# Antibody side chains at a helix-turn-helix surface

The site on this helix-turn-helix domain protein poses a mixed chemical problem. Aromatic and aliphatic side chains that favor burial lie among lysines, an arginine and acidic groups that favor water. An antibody Fv must cover the former while finding partners for any polar groups it shields. All structures and binding outcomes described here come from a predictive model, and none has been measured experimentally.

Target sequence: MEIRCRLGELLEERGLMKKFIAKKLEVSPQTVSSWIHNNHFIPMDKAFWLADFLGVKVDDLYEIKKDPQ

Starting Fv: VH: EVQLQQSGTVLARPGASVKMSCKASGYTFTSYALHWVKQRPGQGLEWIGTINRDGRTASYNQKFKGKAKLTAVTSASTAYMEVSSLTNEDSAVYYCTREIDYFNFGLGYWGQGTSVTVSS VL: DVLMTQTPLSLPVSLGDQASISCRSSQSSQSEILALLLEWYLQKPGQSPKLLIYKASNRFSGVPDRFSGSGSGTDFTLKISRVEAEDLGVYYCFQPNLDDTFGGGTKLEIK

Predicted starting complex, target first:
Amino acid sequence: MEIRCRLGELLEERGLMKKFIAKKLEVSPQTVSSWIHNNHFIPMDKAFWLADFLGVKVDDLYEIKKDPQ
Amino acid sequence: EVQLQQSGTVLARPGASVKMSCKASGYTFTSYALHWVKQRPGQGLEWIGTINRDGRTASYNQKFKGKAKLTAVTSASTAYMEVSSLTNEDSAVYYCTREIDYFNFGLGYWGQGTSVTVSS
Amino acid sequence: DVLMTQTPLSLPVSLGDQASISCRSSQSSQSEILALLLEWYLQKPGQSPKLLIYKASNRFSGVPDRFSGSGSGTDFTLKISRVEAEDLGVYYCFQPNLDDTFGGGTKLEIK
Repeated sequence: MEIRCRLGELLEERGLMKKFIAKKLEVSPQTVSSWIHNNHFIPMDKAFWLADFLGVKVDDLYEIKKDPQ
Repeated sequence: EVQLQQSGTVLARPGASVKMSCKASGYTFTSYALHWVKQRPGQGLEWIGTINRDGRTASYNQKFKGKAKLTAVTSASTAYMEVSSLTNEDSAVYYCTREIDYFNFGLGYWGQGTSVTVSS
Repeated sequence: DVLMTQTPLSLPVSLGDQASISCRSSQSSQSEILALLLEWYLQKPGQSPKLLIYKASNRFSGVPDRFSGSGSGTDFTLKISRVEAEDLGVYYCFQPNLDDTFGGGTKLEIK
């Protein structure tokens, strides 16, 4: 099972800067990059904010690829 | 009920510093950031900066870096702004304000303002 | 840097008139989300500003429905369908962005 963060493409599609998101969420832009590159998961409170702000469901922030059976 | 109670009027000399306060009530202080806004007599509103909800990290309008210093004592539910090296340009009303909720933008709650007059 | 330009600077009205106040951002946005991040505030003489509209068109709690906001991209409008005496004062637009920028203000006053 692979879990891939979709935040990077969601921001790019909407013309949103990492710095803007980082400022609102009170994190560094490097923290946002760490989410985008799957180094860390988005904390749940921030995930709910992002989903609401971006107009998506929370589970739309991640793509889950199940292994072939 | 959300309330932001600001400290009283300040009369100051050029070159001095002033530290003003904003005491919050009616909500959990560490749940929201506080913003500061300047308004010179007869003029518009200028955003100064924000103290983060942890009370430790501030973000500033570039114009106010080095002029304003934002701090907070979270155990006292109180934010502070210090304005240094005062000149006549610093004579203004200074507001503290909070966003309406976690999910939305909008400065829905305002203090009554602190008037600062710098006289030569 | 983003500049918020309001027009007119002064808007004289008679009570009961419709009023329309414009706000233009110097920065174009391709994002529908950013195009909606605009707020309107009213400041009456001697008072703190108060929030009227957030997210371009959402009225804040307690704001009468004669106030409506619209717009997208760089151009935004606040309309007051029937001006009352309590509506007089200075209106500011505000865009939450990296600089968090206020417009210069529009004074709504009696002719």

Numbering is sequential along each chain. Antibody residues are marked HC (heavy chain) or LC (light chain), and unmarked residues belong to the target.

At the start, HC Tyr102, HC Phe103 and HC Phe105 of CDR-H3 gather around Trp49, while CDR-H2 meets Glu26. CDR-L1 covers Arg14, Leu16, Phe20 and Phe53, and CDR-L3 engages Lys23. Each variant is compared with the baseline, the best design up to that point.

## LC Ser31Trp and LC Pro96Phe

This pair is predicted to be damaging. In the baseline, LC Ser31 hydrogen-bonds to the Arg14 backbone and LC Pro96 grazes Phe20. The variant cannot be placed reliably on the target, so a lost hydrogen bond or crowding by either new ring is only a possible cause.

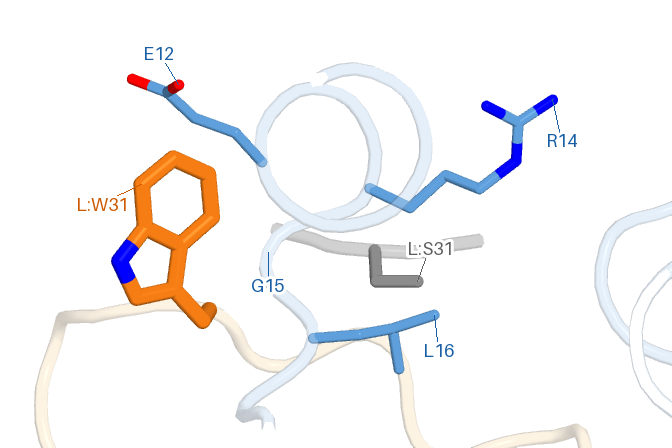
LC Ser31Trp laid onto the baseline pose near Arg14, Gly15 and Leu16, with the old side chain gray, the new one orange and target residues blue. These views use one predicted model apiece and draw its polar contacts as dashes; the text follows the consensus of the predictions, so the two can differ.

## HC Arg53Ala and HC Tyr102Arg

Both changes together are predicted to be tolerated. HC Ala53 keeps a backbone hydrogen bond to Glu26 and gives up the salt bridge, but also removes a positive charge near Lys46. HC Arg102 loses the tyrosine's packing on Trp49 and bond to the Asp45 backbone, and instead bonds to the Lys24 backbone. Gains and losses may cancel.

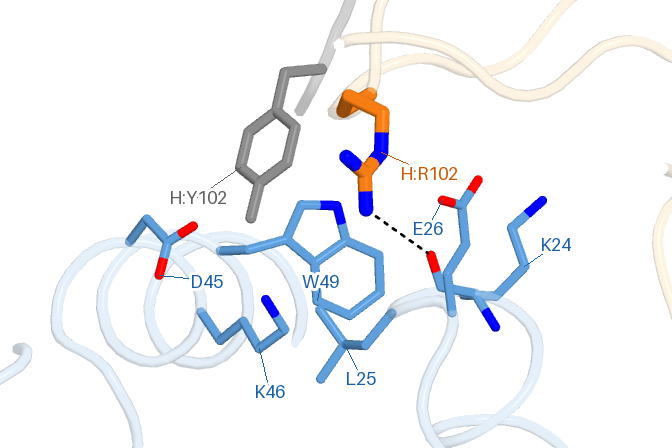
HC Tyr102Arg with Lys24, Glu26, Asp45 and Trp49.

## HC Tyr102Glu and LC Asp100Arg

Predicted affinity is much lower, and no dependable pose emerges. LC Asp100 in CDR-L3 forms a salt bridge with Lys23, which arginine would plausibly repel. Glutamate at HC 102 also replaces a ring lying against Trp49 with a charge, so either change could be responsible.

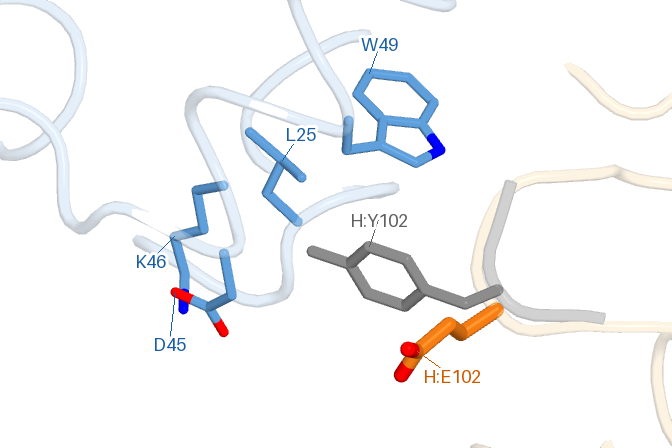
HC Tyr102Glu laid onto the baseline pose beside Asp45, Lys46 and Trp49.

## HC Asp54Asn, HC Ser59Tyr and LC Asn97Gly

Predicted affinity is essentially unchanged. HC 54 has no stable target contact in either form, and HC Tyr59 in CDR-H2 adds packing on Lys23 without evident benefit. LC Gly97 retains the hydrogen bond to Lys23, which comes from its backbone and needs no side chain.

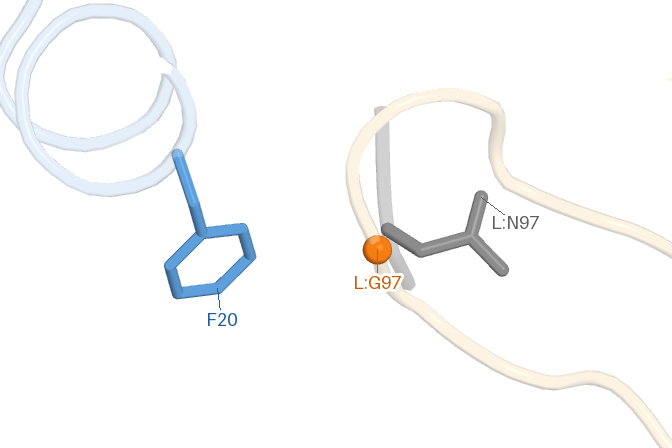
LC Asn97Gly near Phe20.

## LC Ser31Pro and LC Ala56Gly

By the model, this variant is less likely to bind, and its pose is uncertain. Proline lacks the hydroxyl that serine can offer the Arg14 backbone and may constrain CDR-L1. LC Ala56 in CDR-L2 lies outside the contacts, although an indirect effect of glycine remains possible.

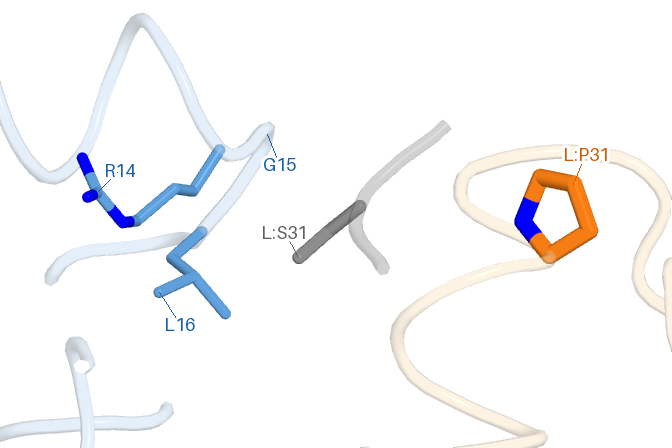
LC Ser31Pro laid onto the baseline pose beside Arg14, Gly15 and Leu16.

## HC Tyr102Lys, LC Leu98Met and LC Asp100Asn

The combination is predicted to be severely damaging and yields no trustworthy complex. It removes the ring on Trp49, reshapes the leucine that lies against Met17, Lys19 and Phe20, and neutralizes the partner of Lys23. Since HC 102 can accept arginine, positive charge there is an insufficient explanation.

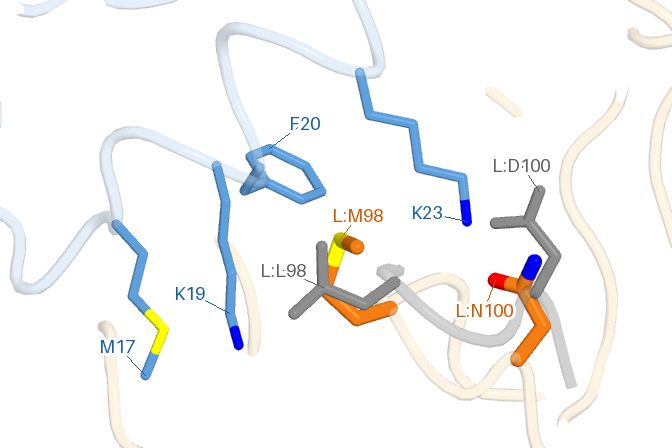
LC Leu98Met and LC Asp100Asn with Met17, Lys19, Phe20 and Lys23.

## HC Tyr102Asp and LC Leu37Val

This variant is far less likely to bind, by the model, which finds no settled pose. Aspartate would put a negative charge near Asp45 and forfeit packing on Trp49. Valine may be too short to reach Phe53 as LC Leu37 does from CDR-L1.

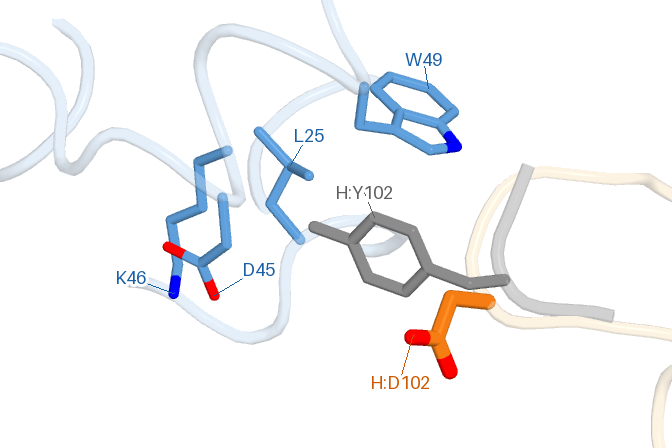
HC Tyr102Asp laid onto the baseline pose near Asp45, Lys46 and Trp49.

## HC Ala33Arg, HC Phe103Trp and LC Asn97Gly

Predicted affinity is much higher, and the variant becomes the baseline. In CDR-H1, HC Ala33 only brushes Glu26, whereas arginine forms a salt bridge with it and hydrogen-bonds to the backbone of Lys23 and Lys24, despite the nearby Lys24 charge. HC Trp103 presents a larger ring to the same Phe48, Trp49 and Asp52, and LC Gly97 keeps its backbone bond. The arginine's new contacts are an attractive explanation, but its contribution is not isolated.

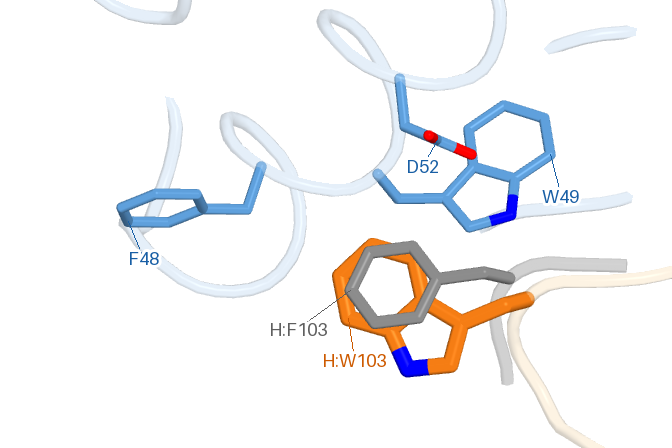
HC Phe103Trp against Phe48, Trp49 and Asp52.

## LC Gln30Asp and LC Glu32Arg

These CDR-L1 changes are predicted to be damaging. Neither original residue holds the target, and afterwards LC Asp30 merely skims Gly15 while LC Arg32 remains unengaged. Elsewhere, LC Leu37 gains packing on Phe20 and HC Arg33 loses its bond to the Lys24 backbone. The local contacts do not explain the decline.

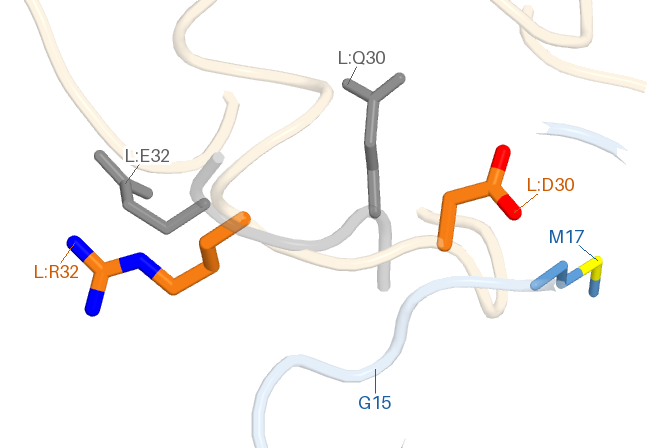
LC Gln30Asp and LC Glu32Arg near Gly15 and Met17.

## LC Leu98Ile and LC Asp100Pro

Predicted affinity is much lower. LC Ile98 still touches Met17 and Phe20 but loses Lys19, and proline abolishes the salt bridge to Lys23. The backbone bonds from LC 97 and LC 98 to Lys23 also vanish, suggesting that CDR-L3 holds this lysine through both charge and loop shape.

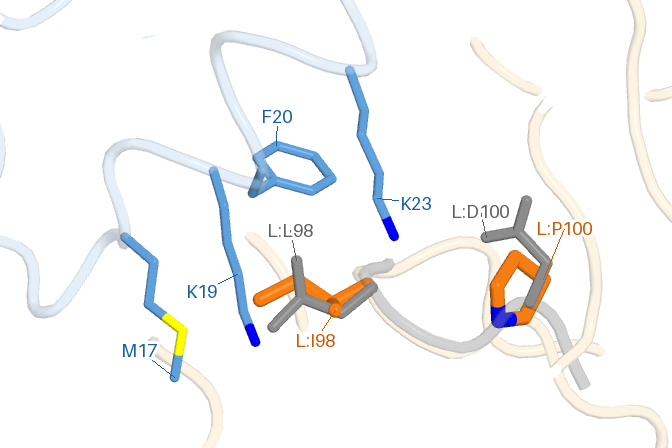
LC Leu98Ile and LC Asp100Pro with Met17, Lys19, Phe20 and Lys23.

## HC Tyr102Phe and LC Gln30Asp

The pair is predicted to be advantageous, and both changes enter the baseline. Lacking the hydroxyl, the HC 102 ring leaves Trp49 for Leu25 and Glu26, and its backbone bonds to Lys24. HC Trp103 exchanges Phe48 for Asp45 and Lys46, while HC Glu99 loses a salt bridge to Lys24. LC Asp30 makes no lasting contact, so CDR-H3 repacking is the likelier, though unproven, cause.

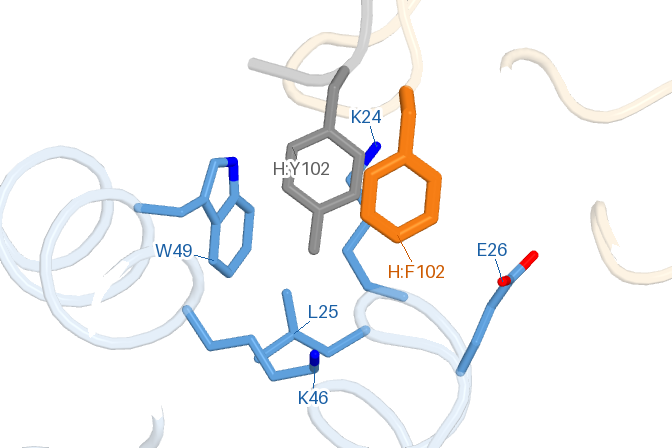
HC Tyr102Phe among Lys24, Leu25, Glu26 and Trp49.

## LC Ser31Phe and LC Asp100Glu

By the model, binding is less likely. LC Glu100 preserves the Lys23 salt bridge, but LC Phe31 loses the serine's bond to Arg14 and its fit against Gly15 and Leu16. LC Ile33 and LC Leu34 also release Arg14 and Phe20, respectively, as if the ring displaces CDR-L1.

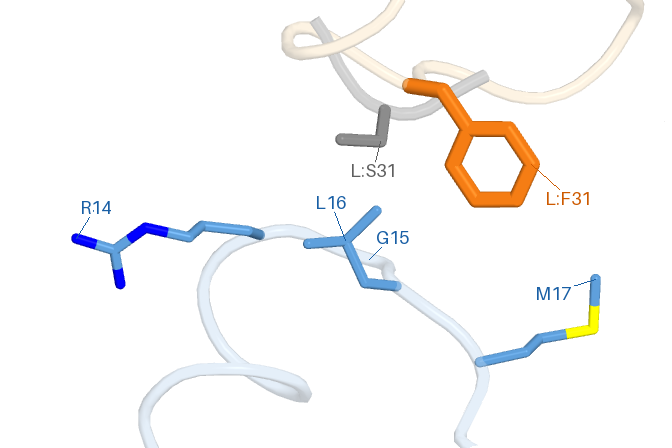
LC Ser31Phe beside Arg14, Gly15, Leu16 and Met17.

## HC Phe105Trp and LC Leu34Ile

These changes are predicted to be tolerated, and the baseline stands. HC Trp105 keeps Phe20 and Lys24 but no longer contacts Trp49 or Phe53, while LC Ile34 covers Leu16 and Phe20 as leucine does. Retaining hydrophobic cover over Phe20 may be enough.

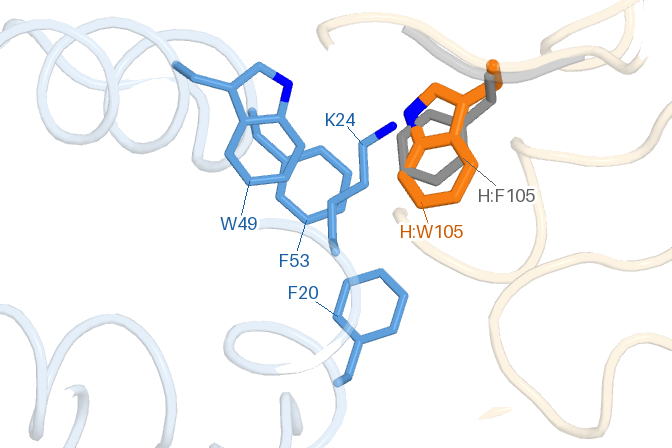
HC Phe105Trp with Phe20, Lys24, Trp49 and Phe53.

## HC Phe102Arg and LC Leu34Pro

The predicted damage is large, with no credible pose. Arginine replaces the ring on Leu25 and Glu26, and proline replaces the leucine on Leu16 and Phe20. The earlier tolerance of HC Arg102 casts suspicion on the proline, although the surroundings of HC 102 have since changed.

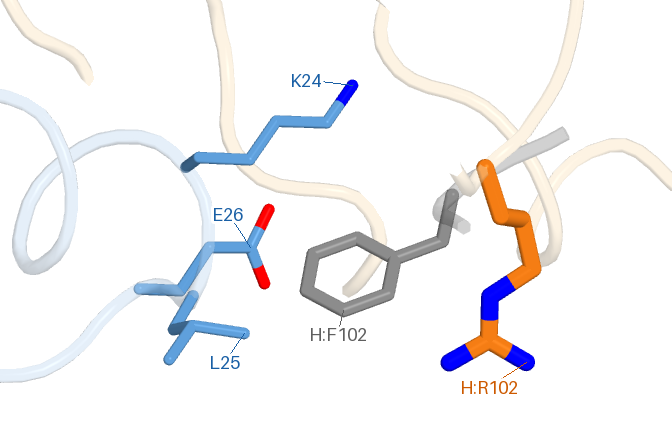
HC Phe102Arg near Lys24, Leu25 and Glu26.

## LC Ser31Phe and LC Ile33Lys

Predicted affinity is lower. LC Phe31 again lacks the bond to Arg14 and only grazes Gly15 and Met17. LC Lys33 retains the isoleucine's contacts with Arg14 and Phe53 but loses Leu54, and its charge is probably ill suited to an arginine flanked by nonpolar residues.

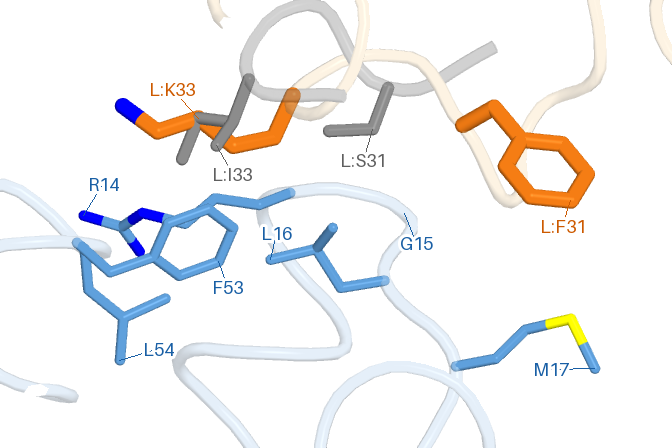
LC Ser31Phe and LC Ile33Lys with Arg14, Gly15, Met17, Phe53 and Leu54.

## HC Ser59Tyr and LC Asp99Glu

This variant is more likely to bind, by the model, and replaces the baseline. HC Ser59 already touches Lys23 here, and tyrosine offers it a broader surface. LC Glu99 just reaches the same lysine, unlike the shorter aspartate, and LC Leu98 regains its backbone bond to it. Tighter enclosure of Lys23 may explain the gain, though HC Tyr59 brings none in its earlier combination.

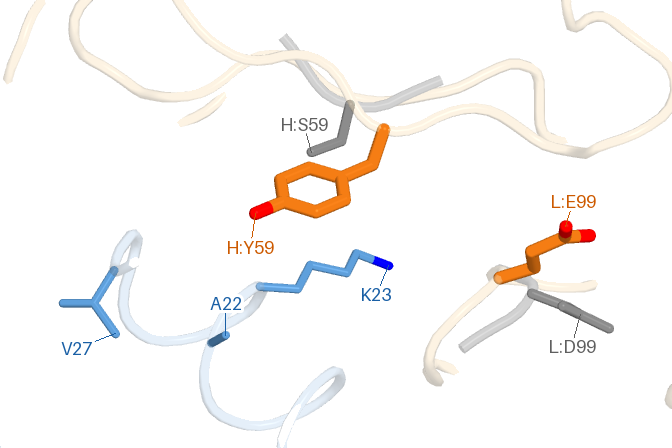
HC Ser59Tyr and LC Asp99Glu around Ala22, Lys23 and Val27.

## LC Ser29Leu and LC Glu32Arg

The pair is predicted to be strongly damaging. Neither position engages the target before or after. LC Ser31 loses Gly15 and LC Leu98 its bond to Lys23, while HC Arg33 gains one to the Lys23 backbone. These modest shifts leave the size of the effect unexplained.

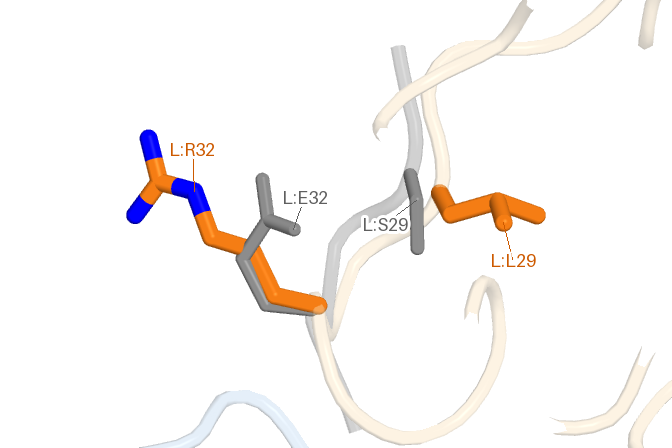
LC Ser29Leu and LC Glu32Arg, with no target residue close enough to be drawn.

## LC Ser29Leu, LC Glu32Arg and LC Pro96Glu

Together these changes are predicted to be tolerated, and the baseline is retained. LC Glu96 forms a salt bridge with Lys24, where proline has no steady contact. LC Leu29 now lies against Gly15 and Leu16, and LC Arg32 bonds to the backbone of Asp52 and Phe53. Only LC Pro96Glu distinguishes this variant from the preceding one, so it accounts for the recovery, perhaps by favoring a pose that brings both CDR-L1 side chains within reach.

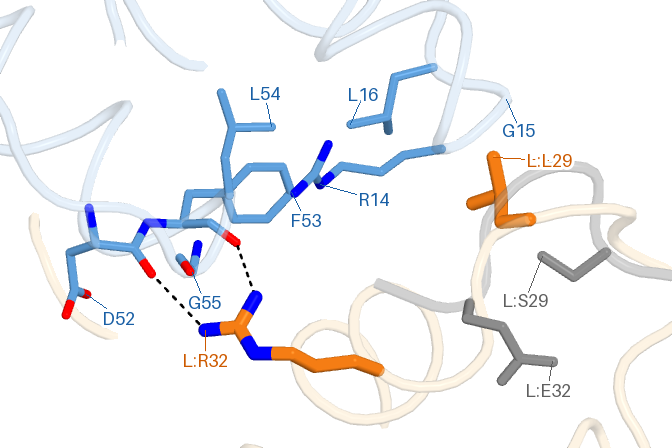
LC Ser29Leu and LC Glu32Arg near Gly15, Leu16, Asp52 and Phe53, with the baseline binder laid onto the new pose.

## The resulting design and the demands of the site

The best design is the baseline established by HC Ser59Tyr and LC Asp99Glu. It also carries HC Ala33Arg, HC Tyr102Phe, HC Phe103Trp, LC Gln30Asp and LC Asn97Gly. Its interface is modelled with confidence, and its predicted affinity is much higher than that of the starting Fv.

Final Fv: VH: EVQLQQSGTVLARPGASVKMSCKASGYTFTSYRLHWVKQRPGQGLEWIGTINRDGRTAYYNQKFKGKAKLTAVTSASTAYMEVSSLTNEDSAVYYCTREIDFWNFGLGYWGQGTSVTVSS VL: DVLMTQTPLSLPVSLGDQASISCRSSQSSDSEILALLLEWYLQKPGQSPKLLIYKASNRFSGVPDRFSGSGSGTDFTLKISRVEAEDLGVYYCFQPGLEDTFGGGTKLEIK

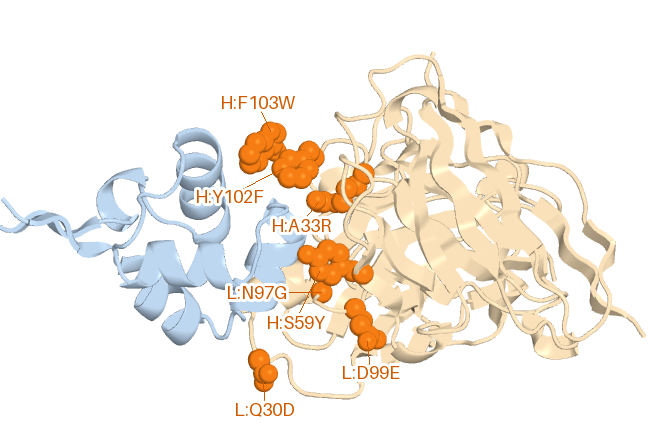
The final complex, with the target pale blue, the binder pale orange and side chains that differ from the start as orange spheres.

The predictions favor complementary charges around Lys23 and Glu26. Lys23 is best served by an acid at LC 100, backbone bonds from LC 97 and LC 98, and the HC Tyr59 ring alongside. Glu26 pairs with arginines at HC 33 and HC 53, although the latter can be lost in at least one combination.

The remaining surface favors aromatic residues at HC 102, HC 103 and HC 105, covering Leu25, Trp49 and Phe20, and aliphatic residues at LC 33, LC 34 and LC 37, over Phe20, Phe53 and Leu54. A small hydrogen-bonding serine at LC 31 suits the Arg14 backbone.

Although the evidence comes from combined changes, the predictions argue against bulk or proline at LC 31, acids at HC 102, loss of the negative charge at LC 100, and proline at LC 34. Positions without direct contacts also call for care, since changes there can lower predicted affinity sharply.